Target, an RCK N-terminal domain-containing protein from Acidithiobacillaceae: MPLKDHYIIVGDTPLARNSYRQLKDRGQVVRVILLRQPDDTYFQAEDVIIGDASDTDVLNQVQANVAAAVLALRADDSENAFIILATRELQGSAKTVAAVNDSKNLKRVQRVQPDMIIAPQVIGGEVLAMALNGEELSSDAILKMFQGNNQR

Starting binder, an 82-residue minibinder: DDLVDEILKLLKKLMKKGGSSSAKRFVKLAKIAIDDEDDDDDDDDDDKKYKKIKDIIKAFMSSGSNDKEKQKALPKKAFDLL

Structure prediction before any mutation:
Amino acid sequence: MPLKDHYIIVGDTPLARNSYRQLKDRGQVVRVILLRQPDDTYFQAEDVIIGDASDTDVLNQVQANVAAAVLALRADDSENAFIILATRELQGSAKTVAAVNDSKNLKRVQRVQPDMIIAPQVIGGEVLAMALNGEELSSDAILKMFQGNNQR
Amino acid sequence: DDLVDEILKLLKKLMKKGGSSSAKRFVKLAKIAIDDEDDDDDDDDDDKKYKKIKDIIKAFMSSGSNDKEKQKALPKKAFDLL
């Protein structure tokens, strides 16, 4: 069956695994691109493709041009940036999501223009500080966290 | 201006020598790195960035283009310039 409006997750980080589970639990079609076969059976075998997602030939194998989103969730921030660039080169409709694992790379990743950024350590620190200071989590504060910067 | 034109010429040469994968990735990031010149992040840093880009390209061009380690390292060097 042809893929469309599916989700493509790249990486085998805890964030990638949790994102896979959350999307699958919501009934979404998910494909996972890994550089090598995983050691366990966390991902359903039929969902896994082995390849380098920064190569557009690999993204084409999972029909990334018509995906709902491509989530670059590897531990290496430079590799996530290249996955975003490869996805944008396809000129498809997929939204691009990039993880930033080292906060020093936040600006670098922003410059390749993903649609969303998730920086777990930055978000975790912001939420913790707001909670300890008695600040409220507004919808605007939450949205800014996904942009990966506080415009400040 | 002359520096941007020089870098674009060097990037074209790199595309011919470095193959389609690593050279293409470097060129895309290097173009992004130089596009911010007009956004006025820091004009003094622009000369240093352009010199680093030139040095990276020339070092790669002077070595064997079949060196897989240098080909793999090339895109990361461009990422570090962002």

The site centres on the target's helical residues A81, F82 and L85. Around them lie acidic residues (D52, D55, D76, D77, E79, E89) and a stretch carrying N105, R108, V109, R111 and V112. The binder faces it with helix 2 (R25, K28, L29, I32), helix 4 (P75, K76, F79, D80) and the terminal L82. All structures and binding outcomes here are computed predictions, with no measured affinity behind them. Each design is compared with the parent sequence, the best one up to that point.

F79L ranks far worse. In the parent sequence, the binder's F79 sits among the target's D77, S78, A81, N105, R108 and V109, with a backbone hydrogen bond to R108. The leucine design has no reliable pose. Leucine is hydrophobic but smaller, and may leave this pocket underfilled.

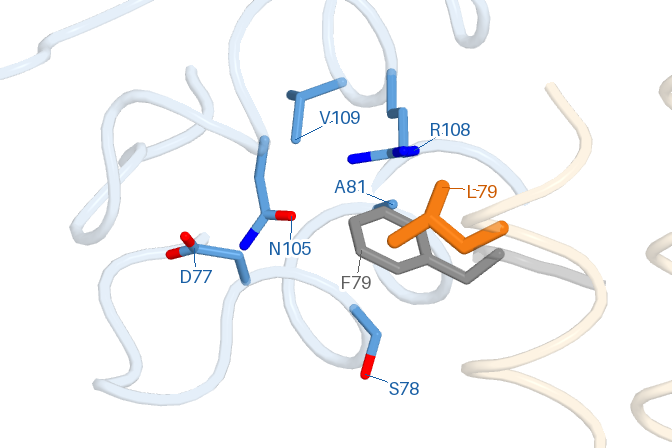
F79L beside target D77, S78, A81, N105, R108 and V109, with the old side chain gray, the new one orange and target residues blue. Only one of the repeated predictions is pictured each time, with dashes for its possible hydrogen bonds; the description keeps to bonds found in a majority of the models.

With L82D, predicted binding is greatly reduced. The binder's last residue originally rests against target R108 and makes a backbone hydrogen bond to R111. Aspartate might seem suited to these arginines, yet the complex becomes uncertain, suggesting that nonpolar contact matters more here than added charge.

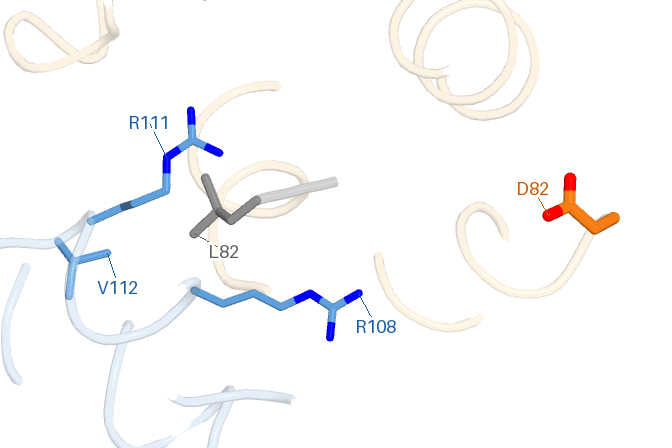
L82D laid onto the parent's pose, with target R108, R111 and V112.

L82W also ranks far worse. Tryptophan keeps the position hydrophobic, but no dependable pose replaces the one with leucine against target R108. The broad, rigid ring may be too bulky for this spot.

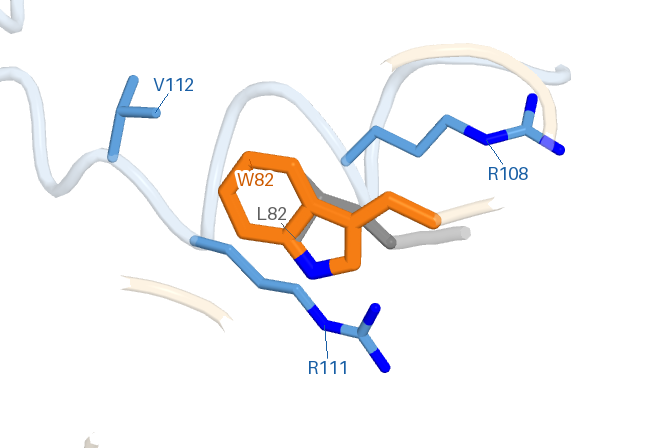
L82W with target R108, R111 and V112.

Predicted affinity falls sharply with L29E+L81Y, and the binder's placement is unresolved. Its L29 originally covers target F82 and L85, while L81 only grazes R111. Putting a carboxylate against that nonpolar patch is plausibly costly, but the two mutations cannot be separated.

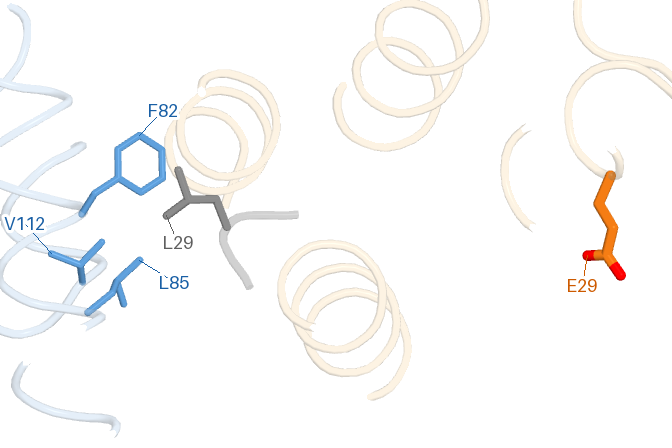
L29E laid onto the parent's pose, with target F82, L85 and V112.

F79M ranks far worse, again without a trustworthy complex. Methionine is long and flexible, but probably cannot reproduce the flat surface that phenylalanine presents between target A81, R108 and V109.

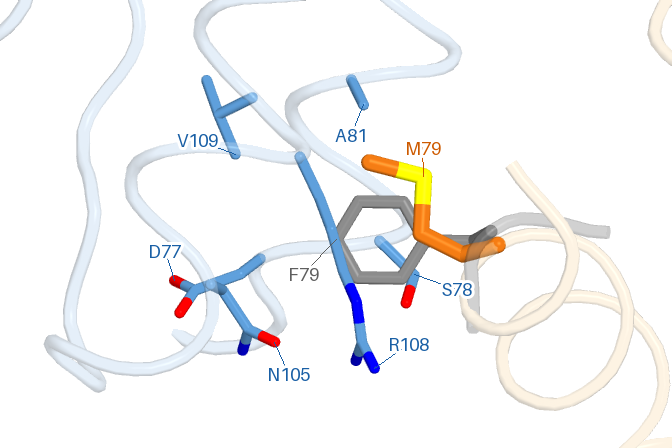
F79M with target D77, S78, A81, N105, R108 and V109.

For F79N, predicted binding is heavily reduced and the model cannot settle on a pose. Asparagine is small and polar, and offers little to the pocket's nonpolar parts. Together, the three replacements point to a need for phenylalanine's size and aromatic shape.

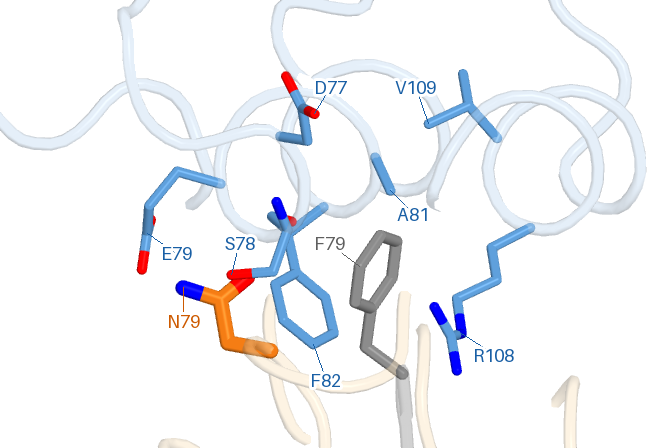
F79N laid onto the parent's pose, with target D77, S78, E79, A81, F82, R108 and V109.

R25D ranks worse. The binder's R25 hydrogen-bonds to target S54 and lies against F82, whereas the aspartate design has no convincing placement. The mutation likely removes useful side-chain surface while bringing negative charge near target D52 and D55.

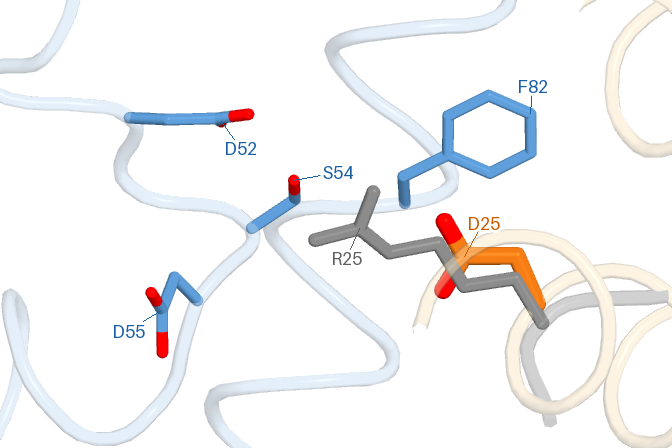
R25D with target D52, S54, D55 and F82.

Predicted affinity rises with I57A, which becomes the parent sequence. Neither isoleucine nor alanine at this helix 3 position touches the target consistently, and the backbone hydrogen bond from binder F79 to target R108 drops out. The contacts do not explain the gain, which might come from the binder's internal packing.

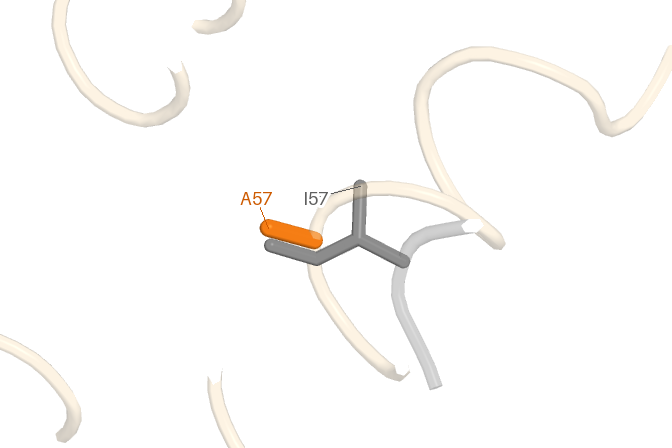
I57A, with no target residue close enough to be drawn.

K28Y ranks far worse and yields no reliable complex. In the current parent, the binder's K28 leans on target L85; in the starting design it forms a salt bridge with E89. Lysine can serve both a nonpolar and an acidic neighbour, while tyrosine lacks the charge and may crowd the site.

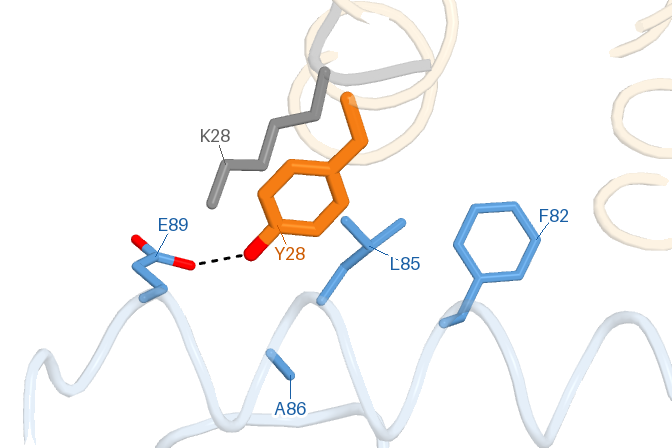
K28Y with target F82, L85, A86 and E89.

L81F greatly reduces predicted binding. The binder's L81 has no persistent target contact in the parent, yet phenylalanine leaves the pose in doubt. No lost contact accounts for this. The result also cautions against blaming L29E alone for the earlier pair, which likewise put a ring at position 81.

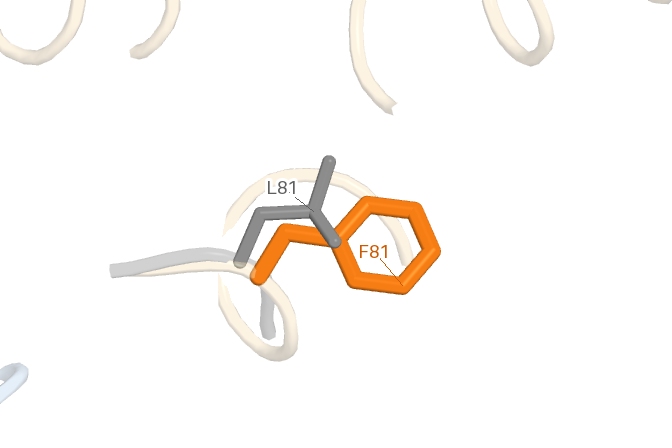
L81F, with no target residue close enough to be drawn.

D1N+P75M ranks better, and both mutations are carried forward. Binder position 1 stays clear of the target, while M75 contacts target F82 as proline did. The binder's R25 gains contact with L85 and A86 and a salt bridge to E89; its original hydrogen bond to S54 goes, though it has one to that residue's backbone. Methionine may fit the ring better or make helix 4 more regular, but neither mutation is tested alone.

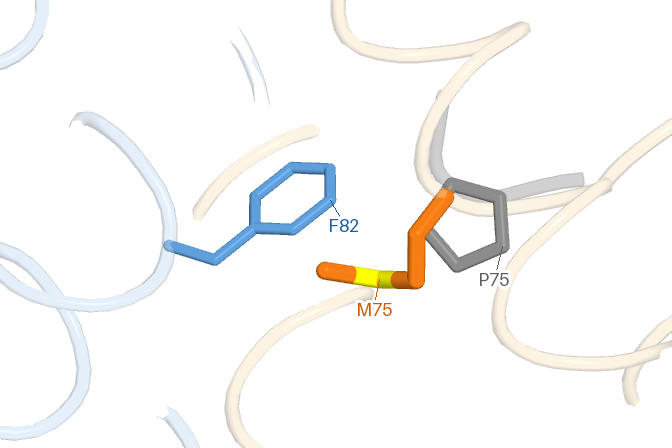
P75M with target F82.

With K24L+K76L, predicted affinity falls steeply. Binder position 24 makes no stable target contact before or after. K76, however, forms salt bridges with target D76 and E79 and lies against F82, whereas L76 merely brushes S78. The binder's R25 also loses contact with L85. Losing the charge pairs is the likeliest cause, though K24L may contribute.

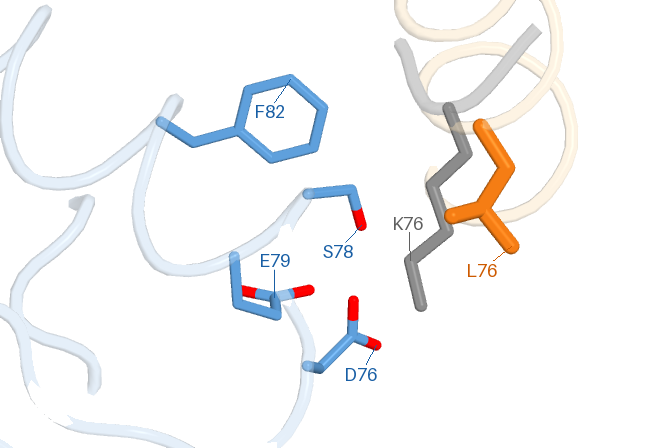
K76L with target D76, S78, E79 and F82.

L82M leaves predicted binding essentially unchanged and is not kept. Methionine rests against target R108 as leucine does, and binder F79 regains its backbone hydrogen bond to that arginine. Set beside aspartate and tryptophan, this suggests the position suits a medium-sized, nonpolar side chain.

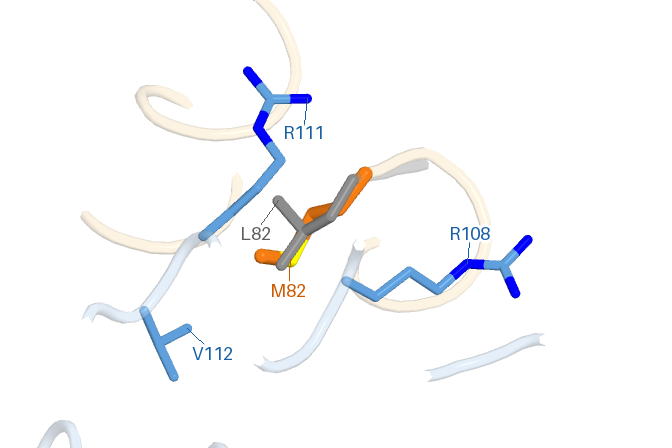
L82M with target R108, R111 and V112.

R25I ranks far better and joins the parent sequence. Arginine here hydrogen-bonds to the backbone of target S54, touches L85 and A86, and pairs with E89. Isoleucine instead nestles against S54, F82 and L85. The binder's K24 takes over the E89 salt bridge, and its S21 gains a hydrogen bond to the backbone of target T56. A compact hydrophobic group seems to fit this patch better. Read alongside R25D, the result suggests that position 25 needs nonpolar surface more than positive charge.

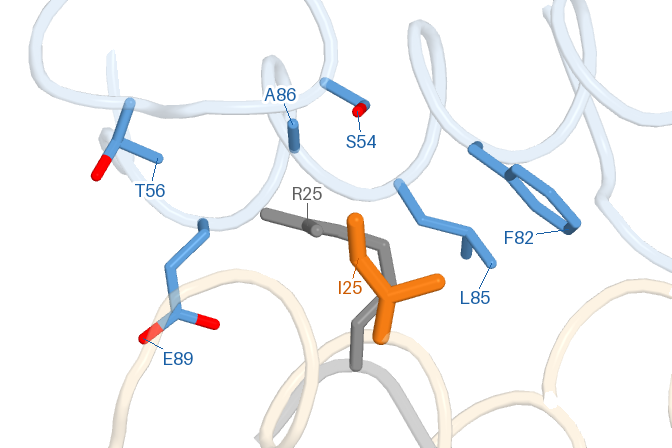
R25I with target S54, T56, F82, L85, A86 and E89.

E37H ranks about level with the parent and is set aside. The glutamate, in a binder loop, has no lasting target contact, and histidine makes only a glancing one with R111. The position appears peripheral.

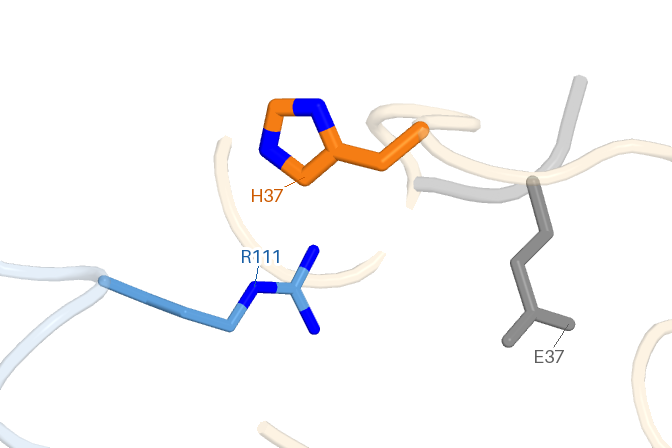
E37H with target R111.

Predicted affinity hardly moves with D36T, so the parent stands. The binder's D36 contacts target R111 and forms a salt bridge with it. Threonine keeps the contact without the charge pair, and the backbone hydrogen bond from binder I32 to R111 also disappears. These polar links seem to add little, perhaps because water competes for them.

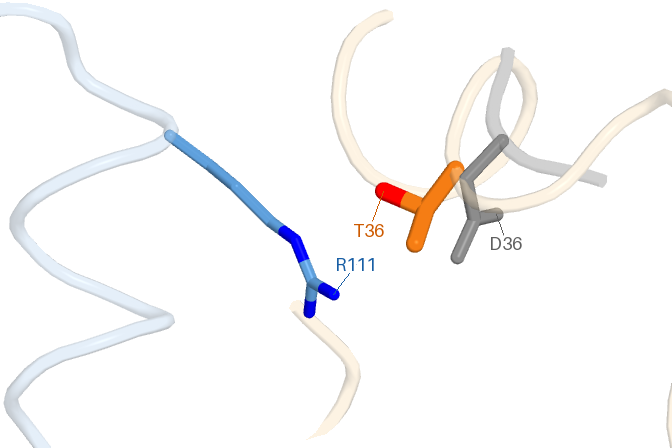
D36T with target R111.

L29N+M75R ranks far worse. The binder's L29 covers target F82 and L85, but N29 makes no consistent contact; R75 still meets F82, as methionine did. The binder shifts, bringing its L11 against F82 and L85 and its V4 against R111. Its S21 loses the hydrogen bonds to T56, and K24 loses contact with E89. Weaker nonpolar cover probably unseats helix 2, although either mutation could be responsible.

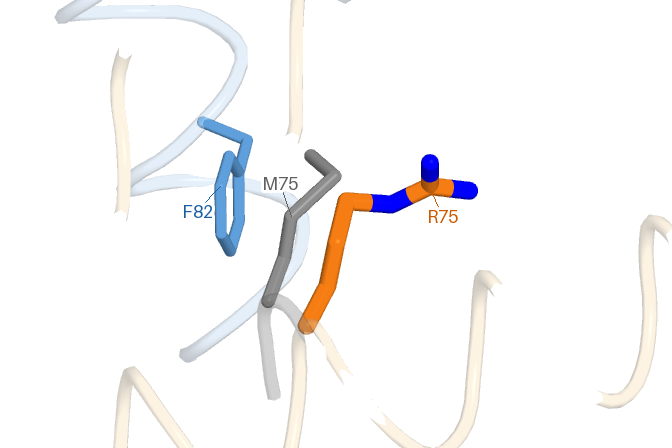
M75R with target F82.

The best design overall is D1N+R25I+I57A+P75M, which ranks far better than the start and has a confidently predicted interface.

Final sequence: NDLVDEILKLLKKLMKKGGSSSAKIFVKLAKIAIDDEDDDDDDDDDDKKYKKIKDIAKAFMSSGSNDKEKQKALMKKAFDLL

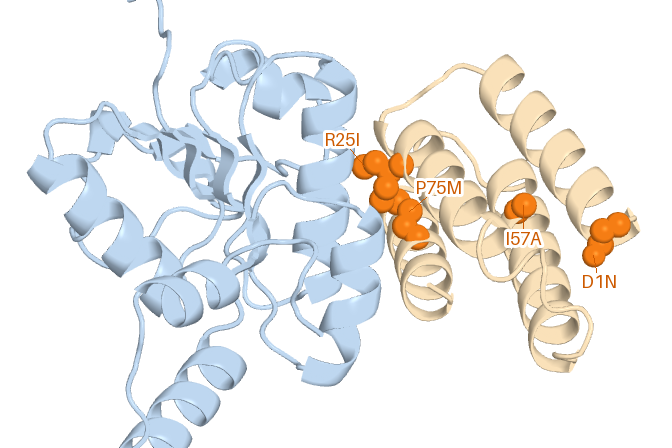
The whole final complex, with the target pale blue, the binder pale orange and side chains that differ from the start as orange spheres.

The predictions favor a binder that covers the target's F82 and L85 with hydrophobic side chains and fills the pocket beside A81, R108 and V109 with an aromatic ring. Binder I25, L29 and M75 provide the cover, with the clearest evidence for I25, since the other two change only in paired mutations. F79 fills the pocket, where leucine, methionine and asparagine all rank far worse. Binder position 82 suits leucine or methionine against target R108.

Around this core, the modelled interface pairs lysines with the target's acids: binder K24 and K28 with E89, K72 with D52 and E79, and K76 with D76 and E79. Binder S21 adds hydrogen bonds to target T56. The loop positions 36 and 37, near target R111, appear more forgiving.

The predictions argue against aspartate at binder positions 25 and 82, and against the aromatic replacements tried at 28, 81 and 82. Less directly, they disfavor polar residues at 29 and removing the positive charge at 76. Positions without steady target contact also need care, since mutations at 57 and 81 move predicted binding in opposite directions.